# Designing a minibinder for a DUF4176 domain-containing protein

Target, a DUF4176 domain-containing protein: MNNKNKNKELLPLGSIVYLQEGTQKLMIIGRGVIFDDEETGKQAFADYMGILYPMGFQTESTIFFQHENIDKVVFVGYSDEEEGRFLEVYEKWTKTLTIPKKEIK

Starting binder: SKPNYKKQIFFIRGYNSVQGIVRAKGKLTDKEAEEIMKETIKRAKKQLKSLQKVDPEAKELIGTVFVFLGNKLIKQKTFIYRVR

All structures and binding effects here come from computation rather than measurement.

## The first strand and the target's helical face

Problem: What does Tyr15Met do in the loop after the binder's first strand?

Solution: Predicted binding is essentially unchanged, so the starting design remains the reference. Methionine keeps tyrosine's packing against target Arg85 and Phe86 but loses Val89, suggesting that a ring is optional here.

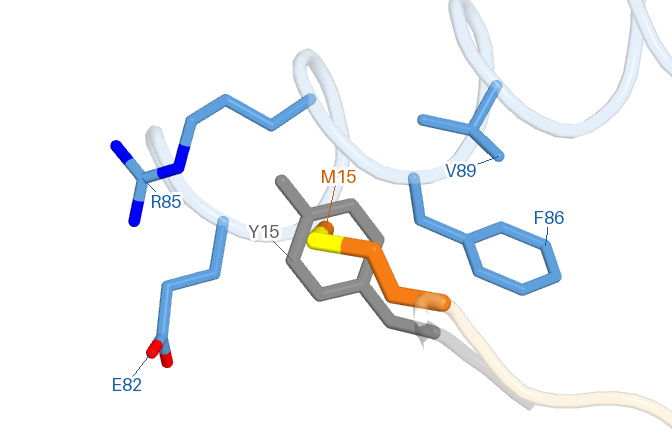
Tyr15Met, with the old side chain gray, the new one orange, and target Glu82, Arg85, Phe86 and Val89 blue. The close-ups each come from a single predicted structure, whose polar contacts are dashed; a bond that most other predictions lack is treated as absent in the text.

Problem: How does Arg13Leu fare in the binder's first strand?

Solution: Predicted binding is far stronger, and this variant becomes the reference. Leucine keeps arginine's contacts with target Gly32 and Trp93, adds packing against Phe86 and Tyr90, and gains a backbone hydrogen bond to Arg31. This aromatic patch probably prefers a hydrophobic side chain to a charged one. Elsewhere, binder Ser50 gains a hydrogen bond to target Trp93, and binder Leu51 replaces Tyr15 against target Val89.

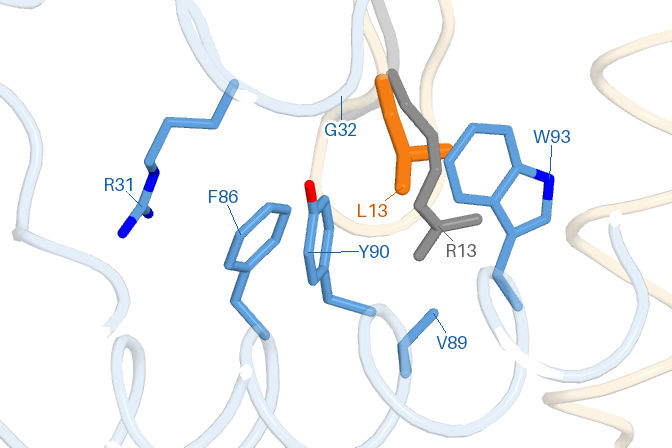
Arg13Leu beside target Gly32, Phe86, Tyr90 and Trp93.

Problem: What follows from Ser50Leu in the binder's helix?

Solution: The variant ties with the reference in the prediction and is set aside. Packing against target Trp93 replaces the hydrogen bond to it, apparently an even trade. Binder Leu13 loses its backbone bond to target Arg31 without evident cost.

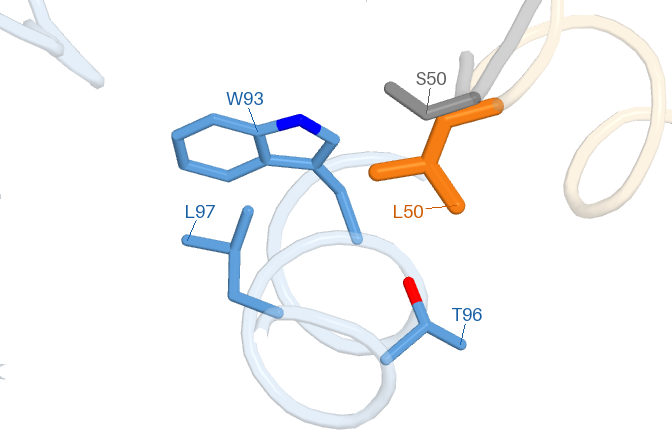
Ser50Leu beside target Trp93, Thr96 and Leu97.

Problem: What about Gly14Phe+Phe68Met, in a binder loop and the third strand?

Solution: The pair is far inferior by the score and is dropped. Phe14 rests against target Phe86, which glycine only grazed, but binder Leu13 loses its packing on target Gly32 and Phe86. Met68 makes no lasting contact, whereas Phe68 lay against target Phe57 and Thr59. Crowding in the loop, the missing ring or both could be responsible.

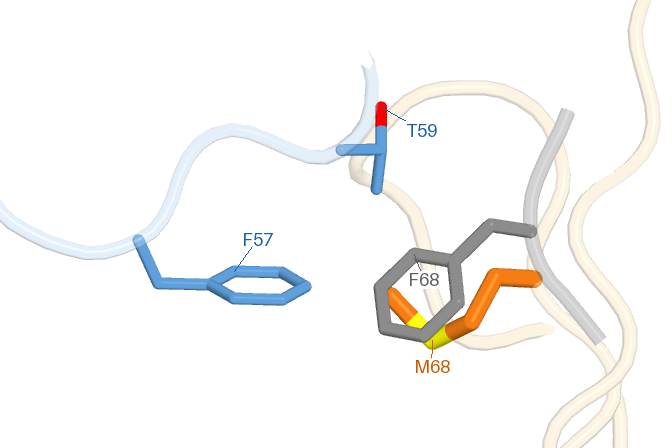
Phe68Met beside target Phe57 and Thr59.

Problem: Does Gln8Lys, in the binder's first strand, change the prediction?

Solution: Predicted binding stays about level, and Gln8 is retained. Lysine forms a salt bridge with target Glu38 in place of a hydrogen bond to the Asp36 backbone. Binder Ile9 and Leu13 lose backbone bonds to target Asp36 and Arg31, perhaps offsetting the new charge pair.

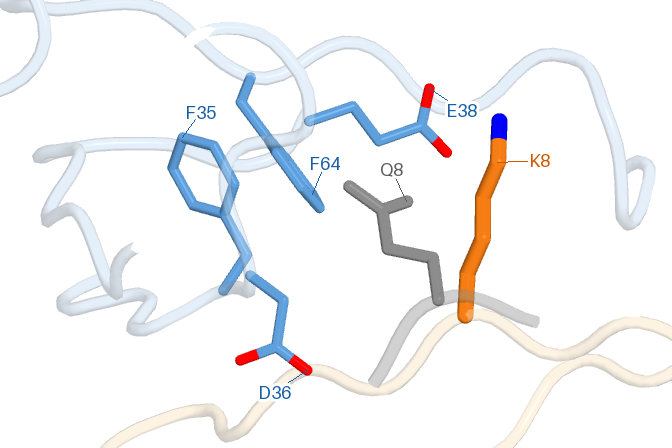
Gln8Lys beside target Asp36 and Glu38.

Problem: What does Ile12Val do further along that strand?

Solution: The two are comparable by the score, so Ile12 stays. Valine is smaller but still hydrophobic and branched, and it covers the same target residues, Gly30 and Met49.

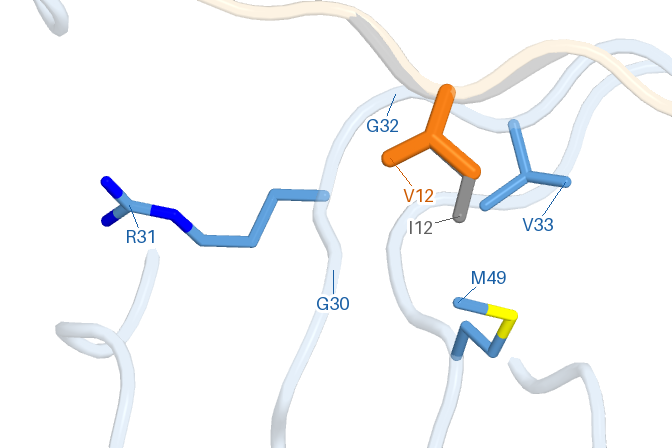
Ile12Val beside target Gly30 and Met49.

Problem: How does the neighbouring substitution Leu13Ile compare?

Solution: It comes out even in the prediction, and Leu13 is kept. Isoleucine preserves the backbone bonds and the packing on target Gly32 and Trp93, but not on Phe86 or Tyr90. Leucine's advantage over arginine may therefore owe more to hydrophobic character than to reaching those rings.

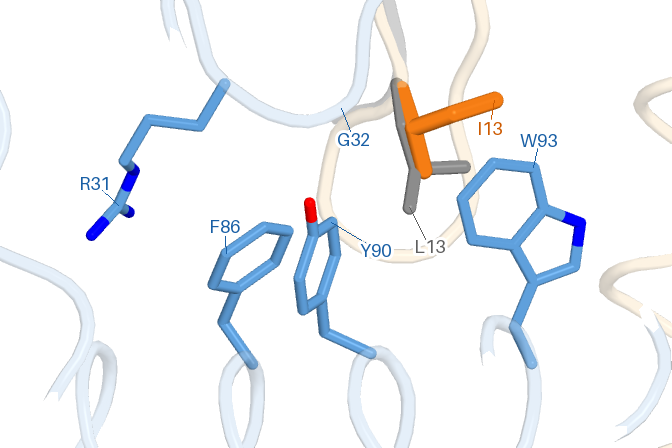
Leu13Ile beside target Gly32, Phe86, Tyr90 and Trp93.

Problem: What happens with Phe11Leu+Ser50Ile, in the binder's first strand and helix?

Solution: Predicted binding is much the same, and neither substitution is kept. Leu11 retains the backbone bond to target Ile34, which needs no aromatic side chain. Ile50 trades serine's hydrogen bond for packing on target Trp93 and Thr96, while binder Gln47 now bonds to that tryptophan.

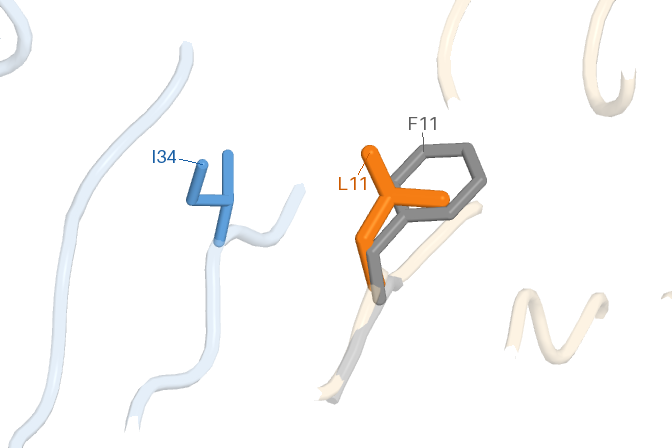
Phe11Leu beside target Ile34.

## The target's Thr59 region and its strands

Problem: What is the effect of Arg23Lys in the binder's second strand?

Solution: Predicted binding is much weaker, so Arg23 stays. Arginine packs against target Thr59 and hydrogen-bonds to its backbone and to Thr62. With lysine the binder shifts, and the side chain merely brushes target Asp36. Positive charge alone seems insufficient without arginine's broad, hydrogen-bonding guanidinium group.

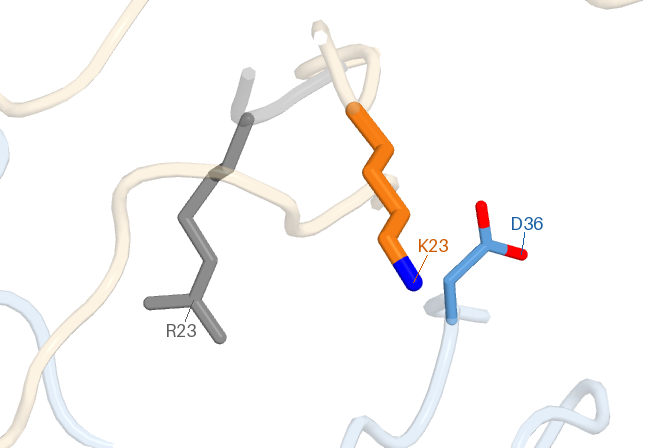
Arg23Lys near target Asp36, with the old binder overlaid on the new pose.

Problem: How does Gln47Arg fare in the binder's helix?

Solution: It is equivalent by the score and is not adopted. Glutamine only skims target Ile34, Gln43 and Trp93. Arginine settles against Ile34, but binder Leu51 loses contact with target Val89.

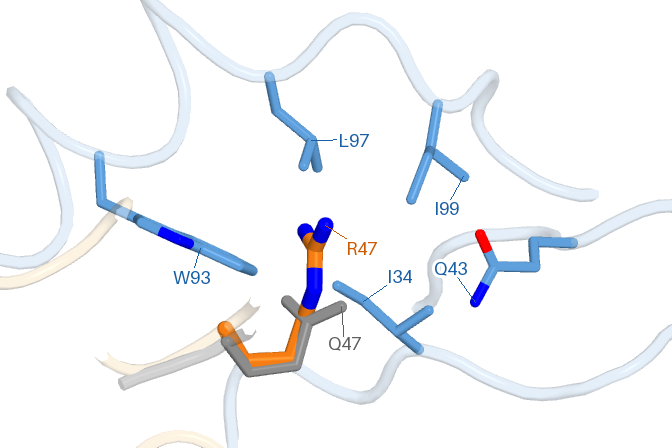
Gln47Arg beside target Ile34, Gln43 and Trp93.

Problem: What does Ile9Val+Phe10Ile do in the binder's first strand?

Solution: The pair comes out ahead in the prediction and joins Leu13 in the reference. Val9 keeps the backbone pairing with target Asp36 and adds a hydrogen bond from its backbone to that residue. Ile10 still meets target Phe35 and Phe64 but gives up Val33 and Met49. Binder Gln8 and Leu51 gain packing on target Asp36 and Trp93, respectively. Smaller, strand-favoring side chains may seat the strand better, although this trial cannot credit either substitution alone.

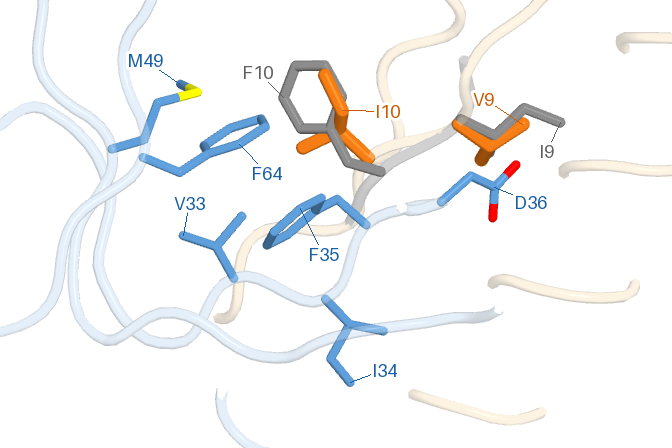
Ile9Val+Phe10Ile beside target Phe35, Asp36, Met49 and Phe64.

Problem: What follows from Gly70His+Asn71Leu, in the loop after the binder's third strand?

Solution: The variant falls far behind in the prediction and is discarded. In the reference, the Gly70 backbone and Asn71 both hydrogen-bond to target Thr59. Leucine's side chain cannot make such bonds, but the variant cannot be placed reliably on the target, so the cause is uncertain.

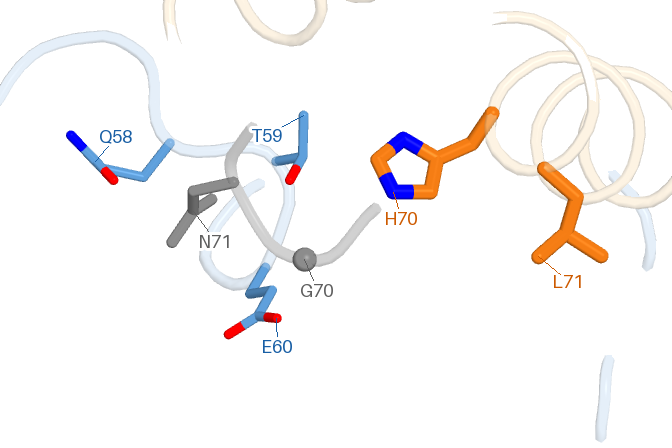
Gly70His+Asn71Leu overlaid on the earlier design's pose, beside target Gln58, Thr59 and Glu60.

Problem: What does Gly70Asn alone do in that loop?

Solution: Predicted binding holds steady, and Gly70 remains. Asparagine loses the backbone bond to target Thr59 and finds no stable partner. Glycine thus seems dispensable, which casts suspicion on Asn71Leu in the previous trial without clearing histidine.

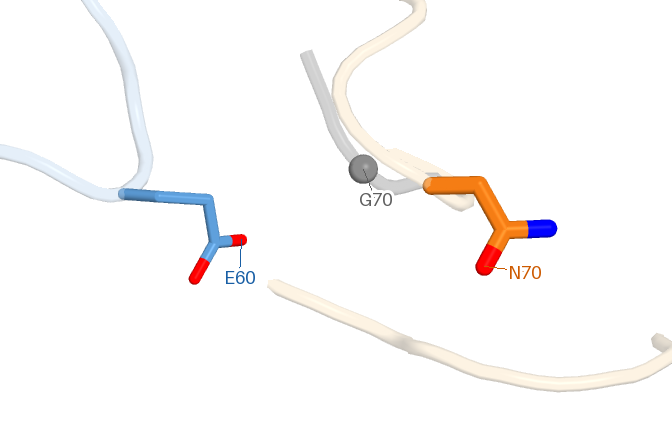
Gly70Asn beside target Glu60.

## Binder loops and strands across the interface

Problem: How does Tyr15Phe compare, in the loop after the binder's first strand?

Solution: It is on a par by the score, so Tyr15 stays. Both rings lie against target Arg85 and Phe86, suggesting that the hydroxyl adds little.

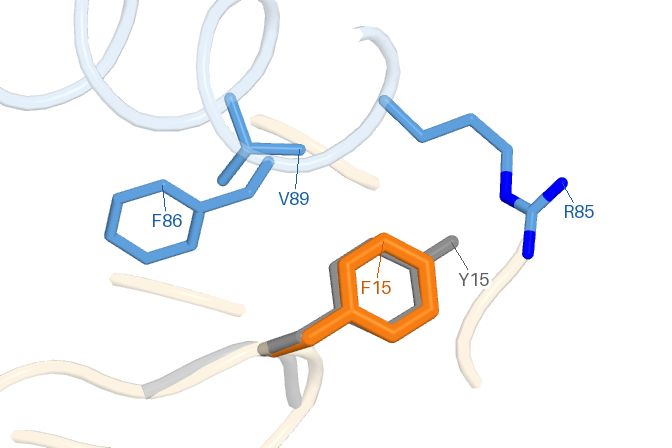
Tyr15Phe beside target Arg85, Phe86 and Val89.

Problem: What happens with Gly14Ala+Asn71Tyr, in separate binder loops?

Solution: Predicted binding is far weaker, and the reference stands. Gly14 had only marginal contact with target Phe86, whereas Asn71 hydrogen-bonded to target Thr59. The variant yields no trustworthy model of the complex. Losing the compact amide is a plausible cause, but both trials that replace Gly14 also fare badly, and neither position is tested alone.

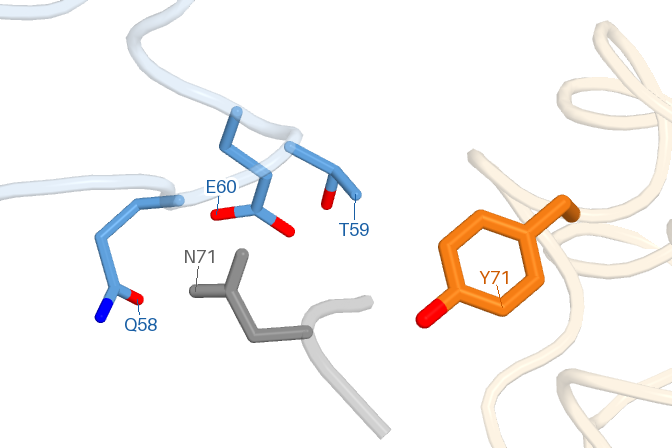
Asn71Tyr overlaid on the earlier design's pose, beside target Gln58, Thr59 and Glu60.

Problem: What does Arg23Ser do in the binder's second strand?

Solution: It is greatly inferior by the score and is rejected. Serine scarcely reaches target Thr59, where arginine both packed and hydrogen-bonded. Binder Gln8 and Val9 also lose some contacts with target Asp36, and a new salt bridge from binder Asp55 to target Arg85 does not compensate. As with lysine, the missing guanidinium probably matters.

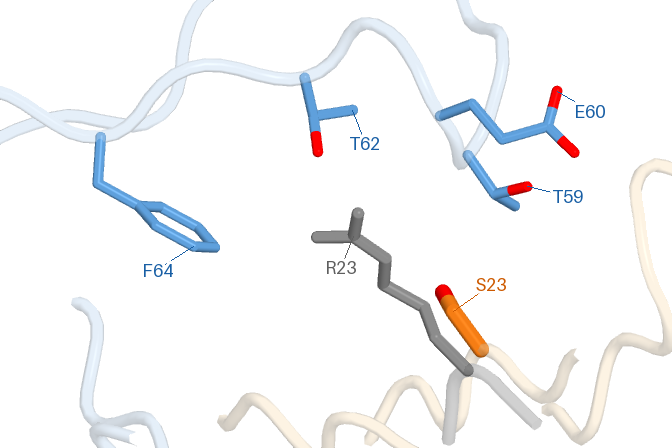
Arg23Ser beside target Thr59, Glu60, Thr62 and Phe64.

Problem: How does Asp55Arg fare in the loop after the binder's helix?

Solution: It is superior by the score and enters the reference. Both side chains pack against target Val89. Binder Tyr15 regains that same contact, while binder Leu51 loses target Trp93. These small changes do not explain why the charge reversal helps.

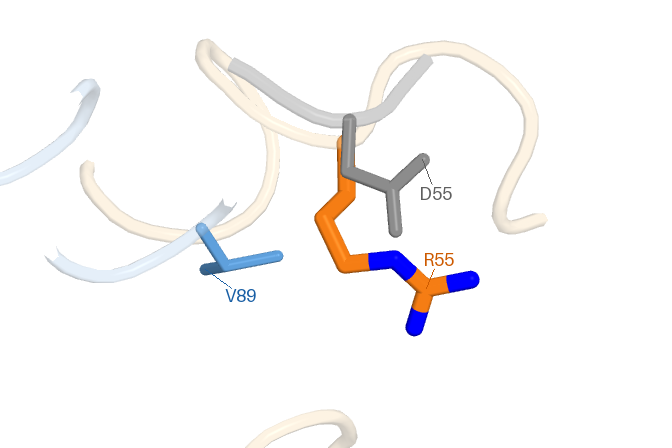
Asp55Arg beside target Val89.

Problem: What is the effect of Ile12Arg in the binder's first strand?

Solution: It comes out far behind in the prediction, so Ile12 is kept. Arginine hydrogen-bonds to the backbone of target Ile29 but abandons the packing on Gly30 and Met49, although binder Ile21 now touches the latter. Since valine is tolerated, this site probably needs a compact hydrophobic side chain.

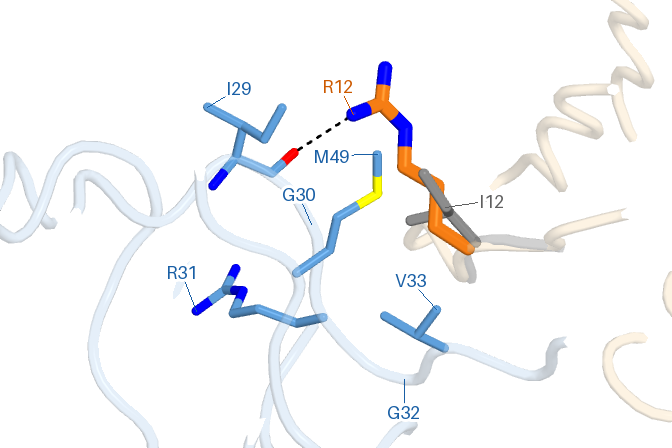
Ile12Arg beside target Ile29, Gly30 and Met49.

## The whole interface

The best design carries Ile9Val+Phe10Ile+Arg13Leu+Asp55Arg, and its predicted binding is far stronger than that of the start.

Final binder: SKPNYKKQVIFILGYNSVQGIVRAKGKLTDKEAEEIMKETIKRAKKQLKSLQKVRPEAKELIGTVFVFLGNKLIKQKTFIYRVR

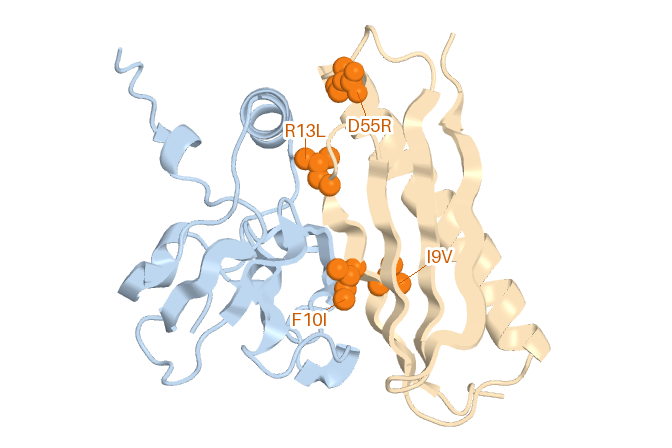
The final complex, with the target pale blue, the binder pale orange and side chains that differ from the start as orange spheres.

The predictions favor a binder whose first strand pairs, through the backbone at positions 9, 11 and 13, with target Asp36, Ile34, Gly32 and Arg31. Aliphatic side chains suit this strand: valine at 9 together with isoleucine at 10, isoleucine or valine at 12 against target Met49, and leucine or isoleucine at 13 against target Trp93.

Around target Thr59, they favor binder Arg23. Keeping binder Phe68 and Asn71 there, and Gly14 near target Phe86, also looks prudent, though that evidence comes only from paired substitutions. Arginine is preferred to aspartate at binder position 55, while positions 8, 11, 15, 47, 50 and 70 each accept at least one alternative. Above all, the predictions argue against arginine at 12 or 13, and against exchanging Arg23 for serine or even lysine.